# Designing a minibinder against septation protein SpoVG

The target was septation protein SpoVG from an unclassified Candidatus Omnitrophota bacterium.

Target sequence: MDIEVSRMFKFDGDGPVKAMADIIIEGQFAVRGFKVVSGKKGLFVGAPARQGKDGKWYDSACAITDEAKQALTATVLKAYEEDGEN

Starting binder: GLEVKFLQKQLFKDGDEYYFAVFFLIAEEGSEPVEDYYELLSELREVDEDLSEEEQEEFVERTRERAEEYAEELQ

Folding the sequences together gives this model.
């Protein structure tokens, strides 16, 4: 599954959310609002989500296999670390 | 002057770790579009699984206070 980062917006502050990223899947579907987050064990990629009226959080899009999650995470974090805007 | 606007709150899960995040936008008063003077202050808090509504409100307000202090430093 081909994933590319279409936009990386890095924040200047020292806050734990480092960037927002938009991706394109298979050159055909765009998903916006992924976040690069500095957690206790290092950087991770958070999926776009919204809070329902029940108070629960629902991902708008997410990887559903470990392989896809690892590929998505690696792709987004590589784009973040390269300091280049895609 | 600068104004502080609530942007978002969101729960993140990373493996077995849960984090609650709050985001504030800091921009020139009356500015639009926001990208002209876009600054972000974010706070992240490790949580057991989530926060109650009261805990969420408390965290948002504490983060607002920090965002206001940050906005003063930018001036």
């Amino acid at each position: 599954m081909d994933i590319e980062v279409s936009r990386m917006f890095k924040f200047d502050g020292d806050g734990p959310v480092k960037a927002m990223a938009d991706i394109i899947i298979e050159g055909q579907f765009a998903v916006r609002g992924f976040k690069v987050v500095s957690g206790k064990k290092g950087l991770f990629v958070g999926a776009p989500a919204r809070q329902g009226k029940d108070g629960k959080w629902y991902d708008s899009a997410c990887a559903i296999t470990d392989e896809a999650k690892q590929a998505l995470t690696a792709t987004v974090l590589k784009a973040y670390e390269e300091d280049g805007e895609n | 002057g600068l104004e502080v606007k609530f942007l978002q709150k969101q729960l993140f899960k990373d493996g077995d770790e849960y984090y609650f995040a709050v985001f504030f936008l800091i921009a020139e008063e009356g500015s639009e579009p926001v990208e002209d003077y876009y600054e972000l202050l974010s706070e992240l808090r490790e949580v057991d699984e989530d926060l109650s509504e009261e805990e969420q409100e408390e965290f948002v307000e504490r983060t607002r206070e920090r965002a206001e202090e940050y906005a003063e430093e930018l001036q």

Every structure and outcome here was computed, and none was measured.

## F12V, E43R, L44I and E53R

Predicted binding was much weaker with F12V, E43R, L44I and E53R. On binder strand 1, Phe12 had covered the target's Lys35, Val37, Phe44 and Gly46, while Leu44 on strand 3 met target Pro16 and Val37. Valine may have been too short to replace the ring, but no reliable pose emerged to show this.

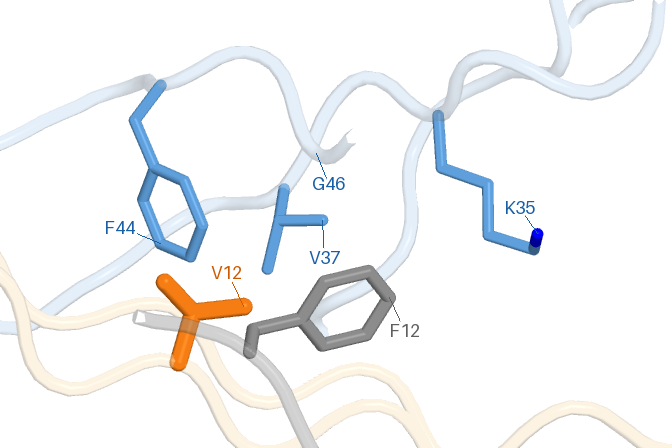
F12V overlaid on the earlier pose near target Lys35, Val37, Phe44 and Gly46, with the old side chain gray, the new one orange and target residues blue. These views use one predicted model apiece and draw its polar contacts as dashes; a bond that most other predictions lack is treated as absent in the text.

## K9M, F23V, L40F and L44F

Together, K9M, F23V, L40F and L44F were predicted to be harmful. Binder Phe23, on strand 2, had rested against target Val17 and Lys35, and binder Leu40 against target Phe11. Resizing several hydrophobic side chains could have spoiled their fit, though the complex was too uncertain to tell.

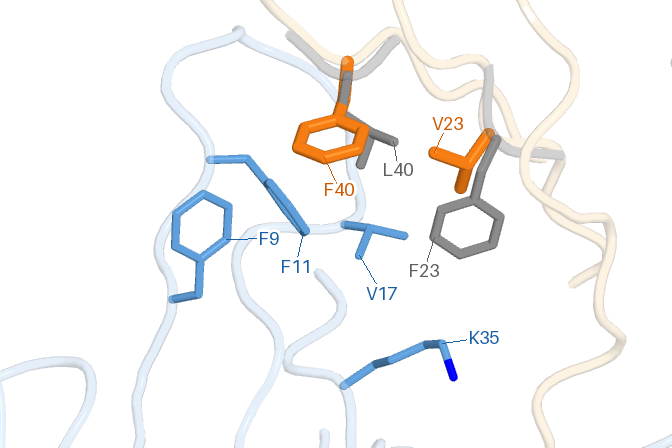
L40F and F23V overlaid on the earlier pose near target Phe11, Val17 and Lys35.

## Q10I and E43F

Computed binding fell sharply with Q10I and E43F. Binder Gln10 had hydrogen-bonded to the target's Lys35 and Ala47 backbone, which an isoleucine side chain cannot do, whereas binder Glu43 had only grazed target Pro16. Lost polar pairing was a plausible cause, with no dependable pose to confirm it.

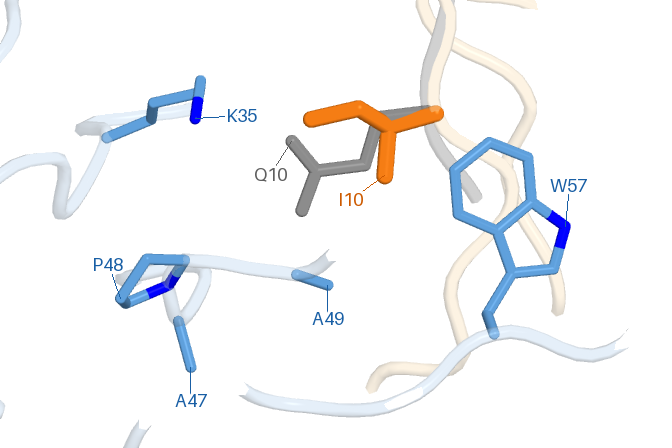
Q10I overlaid on the earlier pose near target Lys35, Ala47 and Trp57.

## E17Y, Y19W and L40K

The design with E17Y, Y19W and L40K was predicted to bind far more weakly. Binder Glu17 had formed a salt bridge with target Lys41, and binder Tyr19 had hydrogen-bonded to the target's Lys40 backbone. The substitutions removed the acid and hydroxyl involved and put a charge where leucine had met target Phe11. The model could not place this binder reliably.

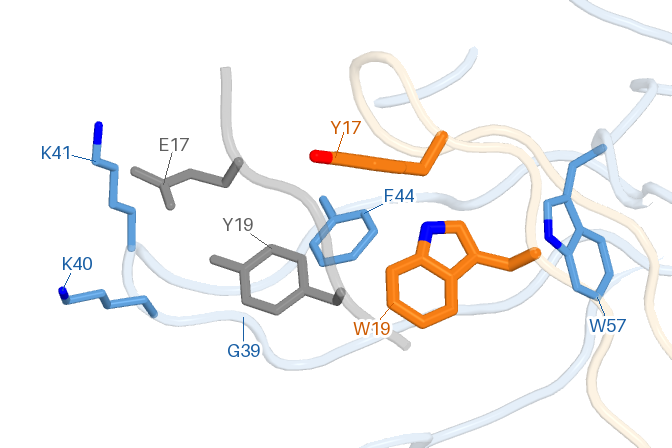
Y19W and E17Y overlaid on the earlier pose near target Lys40, Lys41 and Phe44.

## E17D and V34I

Computed binding went up with E17D and V34I, and this design became the running best. On binder strand 2, Asp17 formed salt bridges with both target Lys40 and Lys41, where glutamate had engaged only Lys41. The shorter acid may have suited this positive loop better. However, binder Ile34, though without a steady contact, could also have contributed, and the pose shifted, bringing binder Tyr37 against target Phe11.

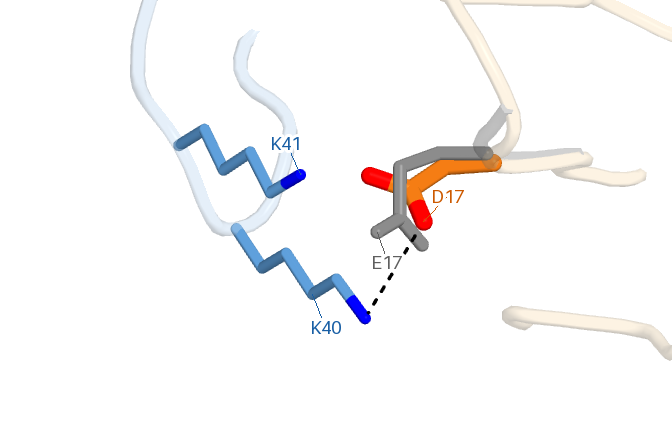
E17D beside target Lys40 and Lys41.

## L40I and L41V

The pair L40I and L41V weakened predicted binding. The binder docked differently: position 40 left target Phe11 for target Lys35, Val37 and Phe44, and binder Val41 reached target Trp57. Both new residues are branched near the backbone and suit strands, so the rearrangement had no obvious explanation.

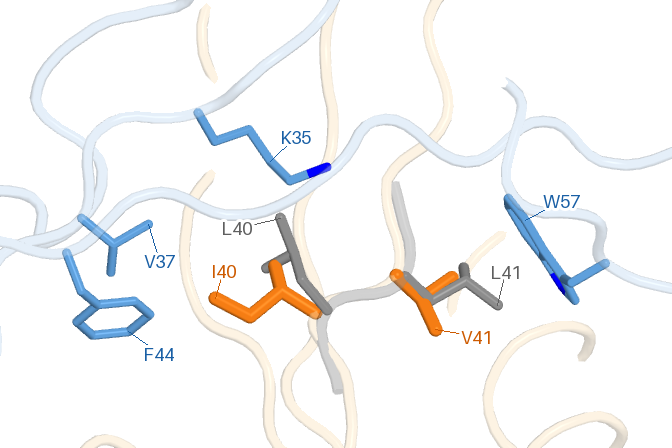
L40I and L41V near target Lys35, Val37, Phe44 and Trp57, with the old binder overlaid on the new pose.

## L11E, Y37R, L40F and L44V

Computed binding went down with L11E, Y37R, L40F and L44V. Binder Glu11 lost the contact that leucine had made with target Trp57. In a different pose, binder Arg37 and Phe40 left target Phe11 for the target's Phe44 and Lys35–Val37 region, respectively. Replacing nonpolar surface with charges may have undermined the earlier arrangement.

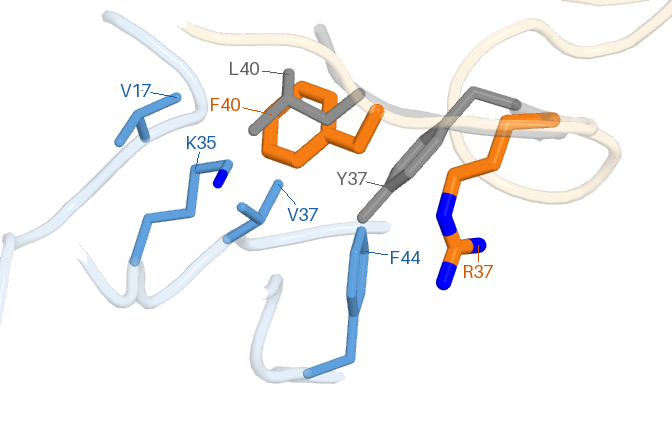
L40F and Y37R near target Lys35, Val37 and Phe44, with the old binder overlaid on the new pose.

## L11H, Y19F and E39D

Combining L11H, Y19F and E39D was predicted to be very harmful. Binder Leu11, which had lain against target Trp57, became more polar, and binder position 19 lost its hydroxyl. Binder Asp39 retained a negative charge where glutamate had sat close to target Asp12. Without a trustworthy pose, the cause remained open.

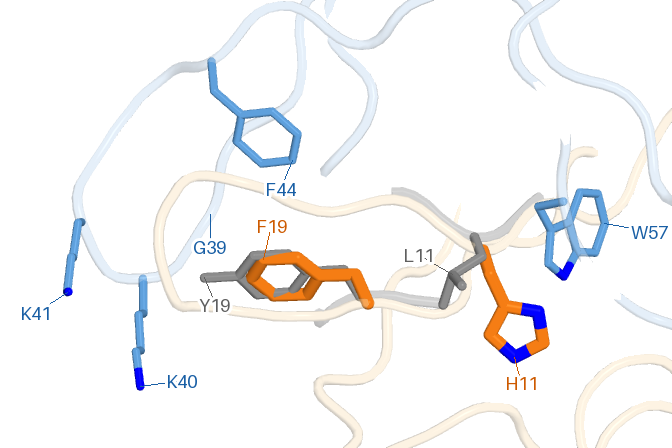
Y19F and L11H overlaid on the earlier pose near target Lys40, Phe44 and Trp57.

## Q10E, F23L and L40I

Predicted binding was stronger with Q10E, F23L and L40I, which were all carried forward. Binder Glu10 made a salt bridge with target Lys35 in place of glutamine's hydrogen bond, and bonded to the target backbone at Ala49 instead of Ala47. Binder Leu23 kept target Val17 and traded Lys35 for Phe11, which binder Ile40 also touched. Charge pairing and a snugger hydrophobic fit were both plausible contributors. Evidently, L40I did not always force a different pose.

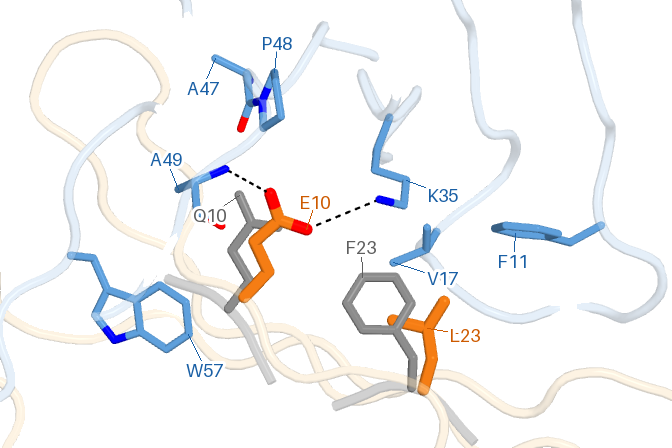
Q10E and F23L near target Phe11, Val17, Lys35 and Ala49.

## F12L, K13R, L51V and Y70R

The set F12L, K13R, L51V and Y70R was predicted to be helpful and gave the next running best. Binder Leu12 gave up target Lys35 but still covered Val37, Phe44 and Gly46, so a ring appeared unnecessary there. The other substituted residues made little or no contact. Elsewhere, binder Ile40 gained a backbone-to-backbone hydrogen bond with target Asp12, and binder Glu39 met target Gly13, suggesting closer seating against that loop.

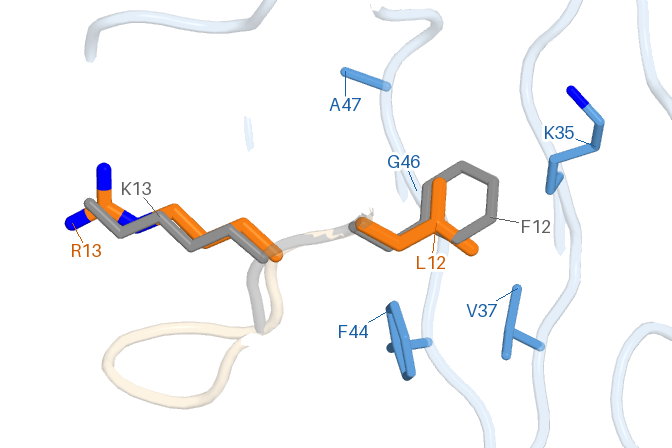
F12L and K13R near target Lys35, Val37, Phe44 and Gly46.

## E10F, R13A, A21V and Y37L

Computed binding dropped steeply with E10F, R13A, A21V and Y37L. Binder Phe10 still touched target Lys35, but lacked glutamate's salt bridge and hydrogen bond. Binder Leu37, in a loop, lost tyrosine's packing and backbone hydrogen bond with target Asp12. Binder positions 13 and 21 stayed marginal, so the lost polar contacts seemed the likelier cause.

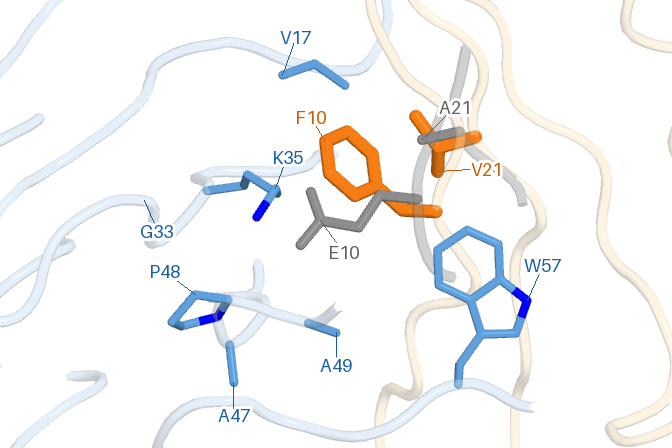
E10F and A21V near target Val17, Lys35, Ala49 and Trp57.

## L11F and Q56W

Predicted binding was far weaker after L11F and Q56W. Binder Phe11 met target Trp57, as leucine had. On the binder's helix, Trp56 gave up glutamine's hydrogen bond to target Gln51 and only brushed target Trp57. Binder Tyr19 also lost target Gly39, hinting that the extra bulk had disturbed the wider fit.

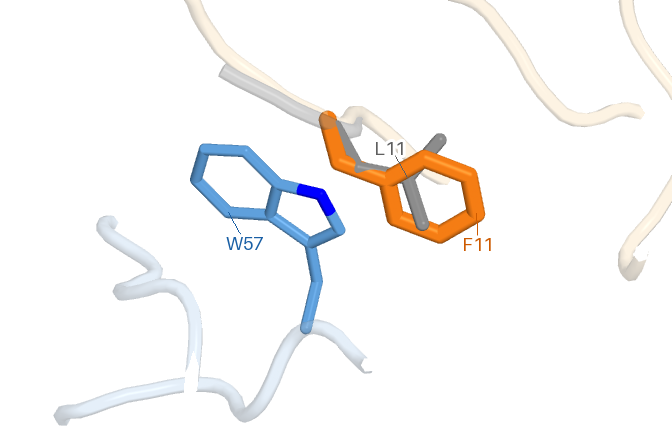
L11F beside target Trp57.

## I34P, S42V and R45E

A large fall in computed binding followed I34P, S42V and R45E. Binder Val42 still touched target Val17 but lacked serine's hydrogen bond to its backbone. Binder Pro34 lost isoleucine's contact with target Phe9, and the backbone bond between binder Ile40 and target Asp12 disappeared. Strand 3 may have loosened, although binder position 45 had no steady contact before or after.

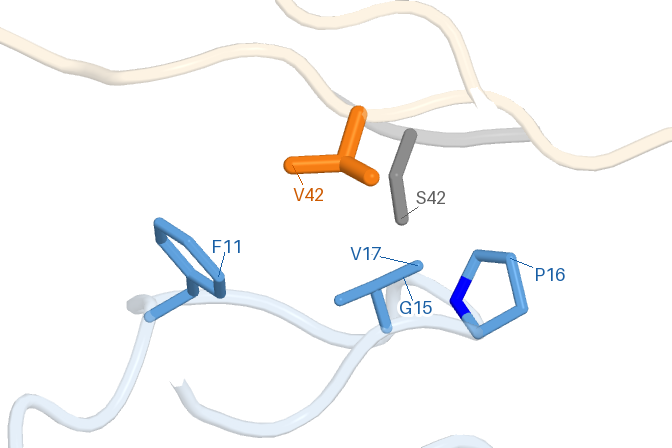
S42V near target Phe11, Pro16 and Val17.

## D14Y, D17R and Y38A

The substitutions D14Y, D17R and Y38A were predicted to be strongly harmful. Binder Arg17 lost the salt bridges to target Lys40 and Lys41, whose charge would be expected to repel it. The pose shifted: binder position 14 moved from target Phe44 to Arg7 and Phe9, and binder Tyr19 lost its hydrogen bond to the target's Lys40 backbone.

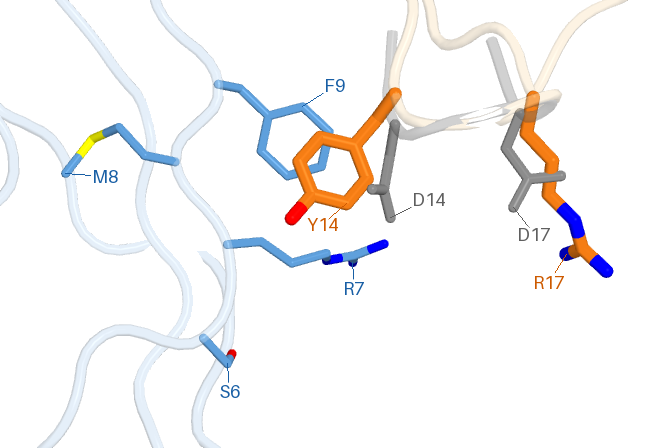
D14Y and D17R with target Arg7 and Phe9, the old binder overlaid on the new pose.

## E10A, Y19F and F20Y

With E10A, Y19F and F20Y, predicted binding was weaker. Binder Ala10 could not pair with target Lys35. Binder Phe19 kept target Phe44 but lost Gly39 and the Lys40 backbone bond, while binder Tyr20 scarcely reached target Trp57. A new hydrogen bond from binder Gln8 to target Lys35 apparently did not compensate.

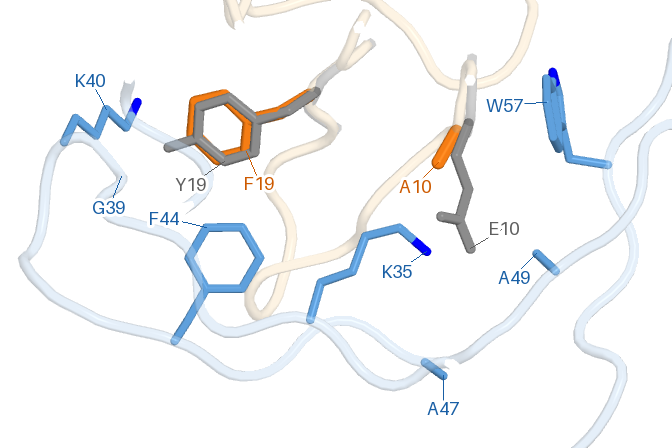
E10A and Y19F near target Lys35, Gly39, Lys40 and Phe44.

## P33G, I34L and E35A

Computed binding rose with the loop substitutions P33G, I34L and E35A, and all were kept. Binder Leu34 lay against target Phe9 as isoleucine had, and its neighbors still made no steady contact. Glycine may have let the loop relax, but the contacts did not explain the gain.

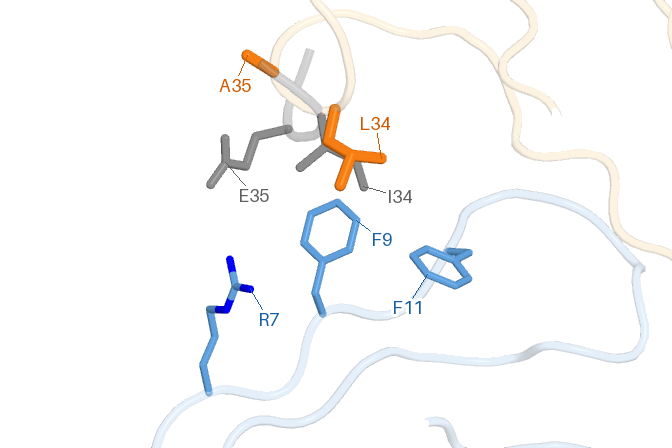
I34L and E35A near target Arg7, Phe9 and Phe11.

## E39R, E43Y and Q56E

Taken together, E39R, E43Y and Q56E were predicted to be harmless, leaving the running best unchanged. Binder positions 39 and 43 made the same contacts as before. Binder Glu56 kept the hydrogen bond to target Gln51 and added a bond and packing with target Trp57. Binder Glu10 and Phe20 lost that tryptophan, however, perhaps cancelling the gain.

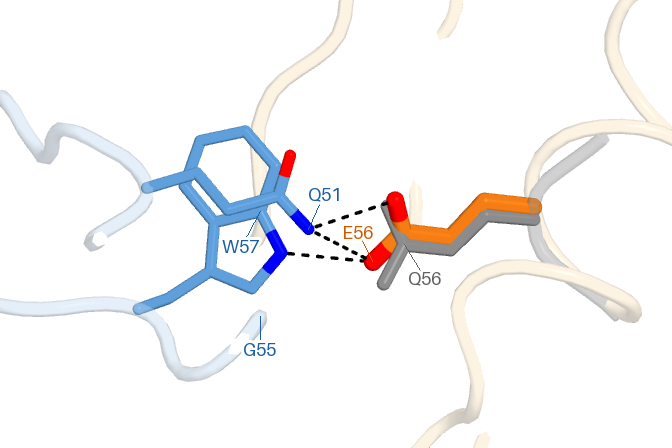
Q56E near target Gln51, Gly55 and Trp57.

## What this target wants from a binder

The best design overall was the one completed by P33G, I34L and E35A. Its predicted binding was far stronger than the starting binder's, and its interface was modelled with confidence.

Final binder: GLEVKFLQKELLRDGDDYYFAVLFLIAEEGSEGLADYYEILSELREVDEDVSEEEQEEFVERTRERAEERAEELQ

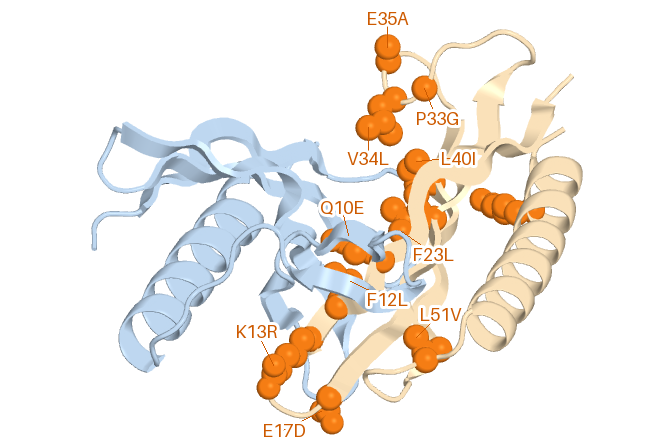
The final complex, with the target pale blue, the binder pale orange and side chains that differ from the start shown as orange spheres.

The predictions favored acids facing the target's lysines: binder Glu10 at Lys35, and binder Asp17 at Lys40 and Lys41. They also favored moderately sized hydrophobic side chains. Binder Leu12 and Leu44 covered target Val37, binder Leu23 and Ile40 met target Phe11, and binder Leu34 met target Phe9. Binder Leu11 and Phe20 lay against target Trp57.

Hydrogen bonds completed the modelled interface. Binder Tyr19, Tyr37 and Ser42 reached the target backbone at Lys40, Asp12 and Val17, respectively, while binder Gln56 paired with target Gln51.

The predictions argued against nonpolar residues at binder position 10, losing the acid at 17, removing the hydroxyls at 19, 37 or 42, and putting polar or bulkier residues at 11. Because every design combined substitutions, these preferences were inferred from groups, and none was established for a single residue.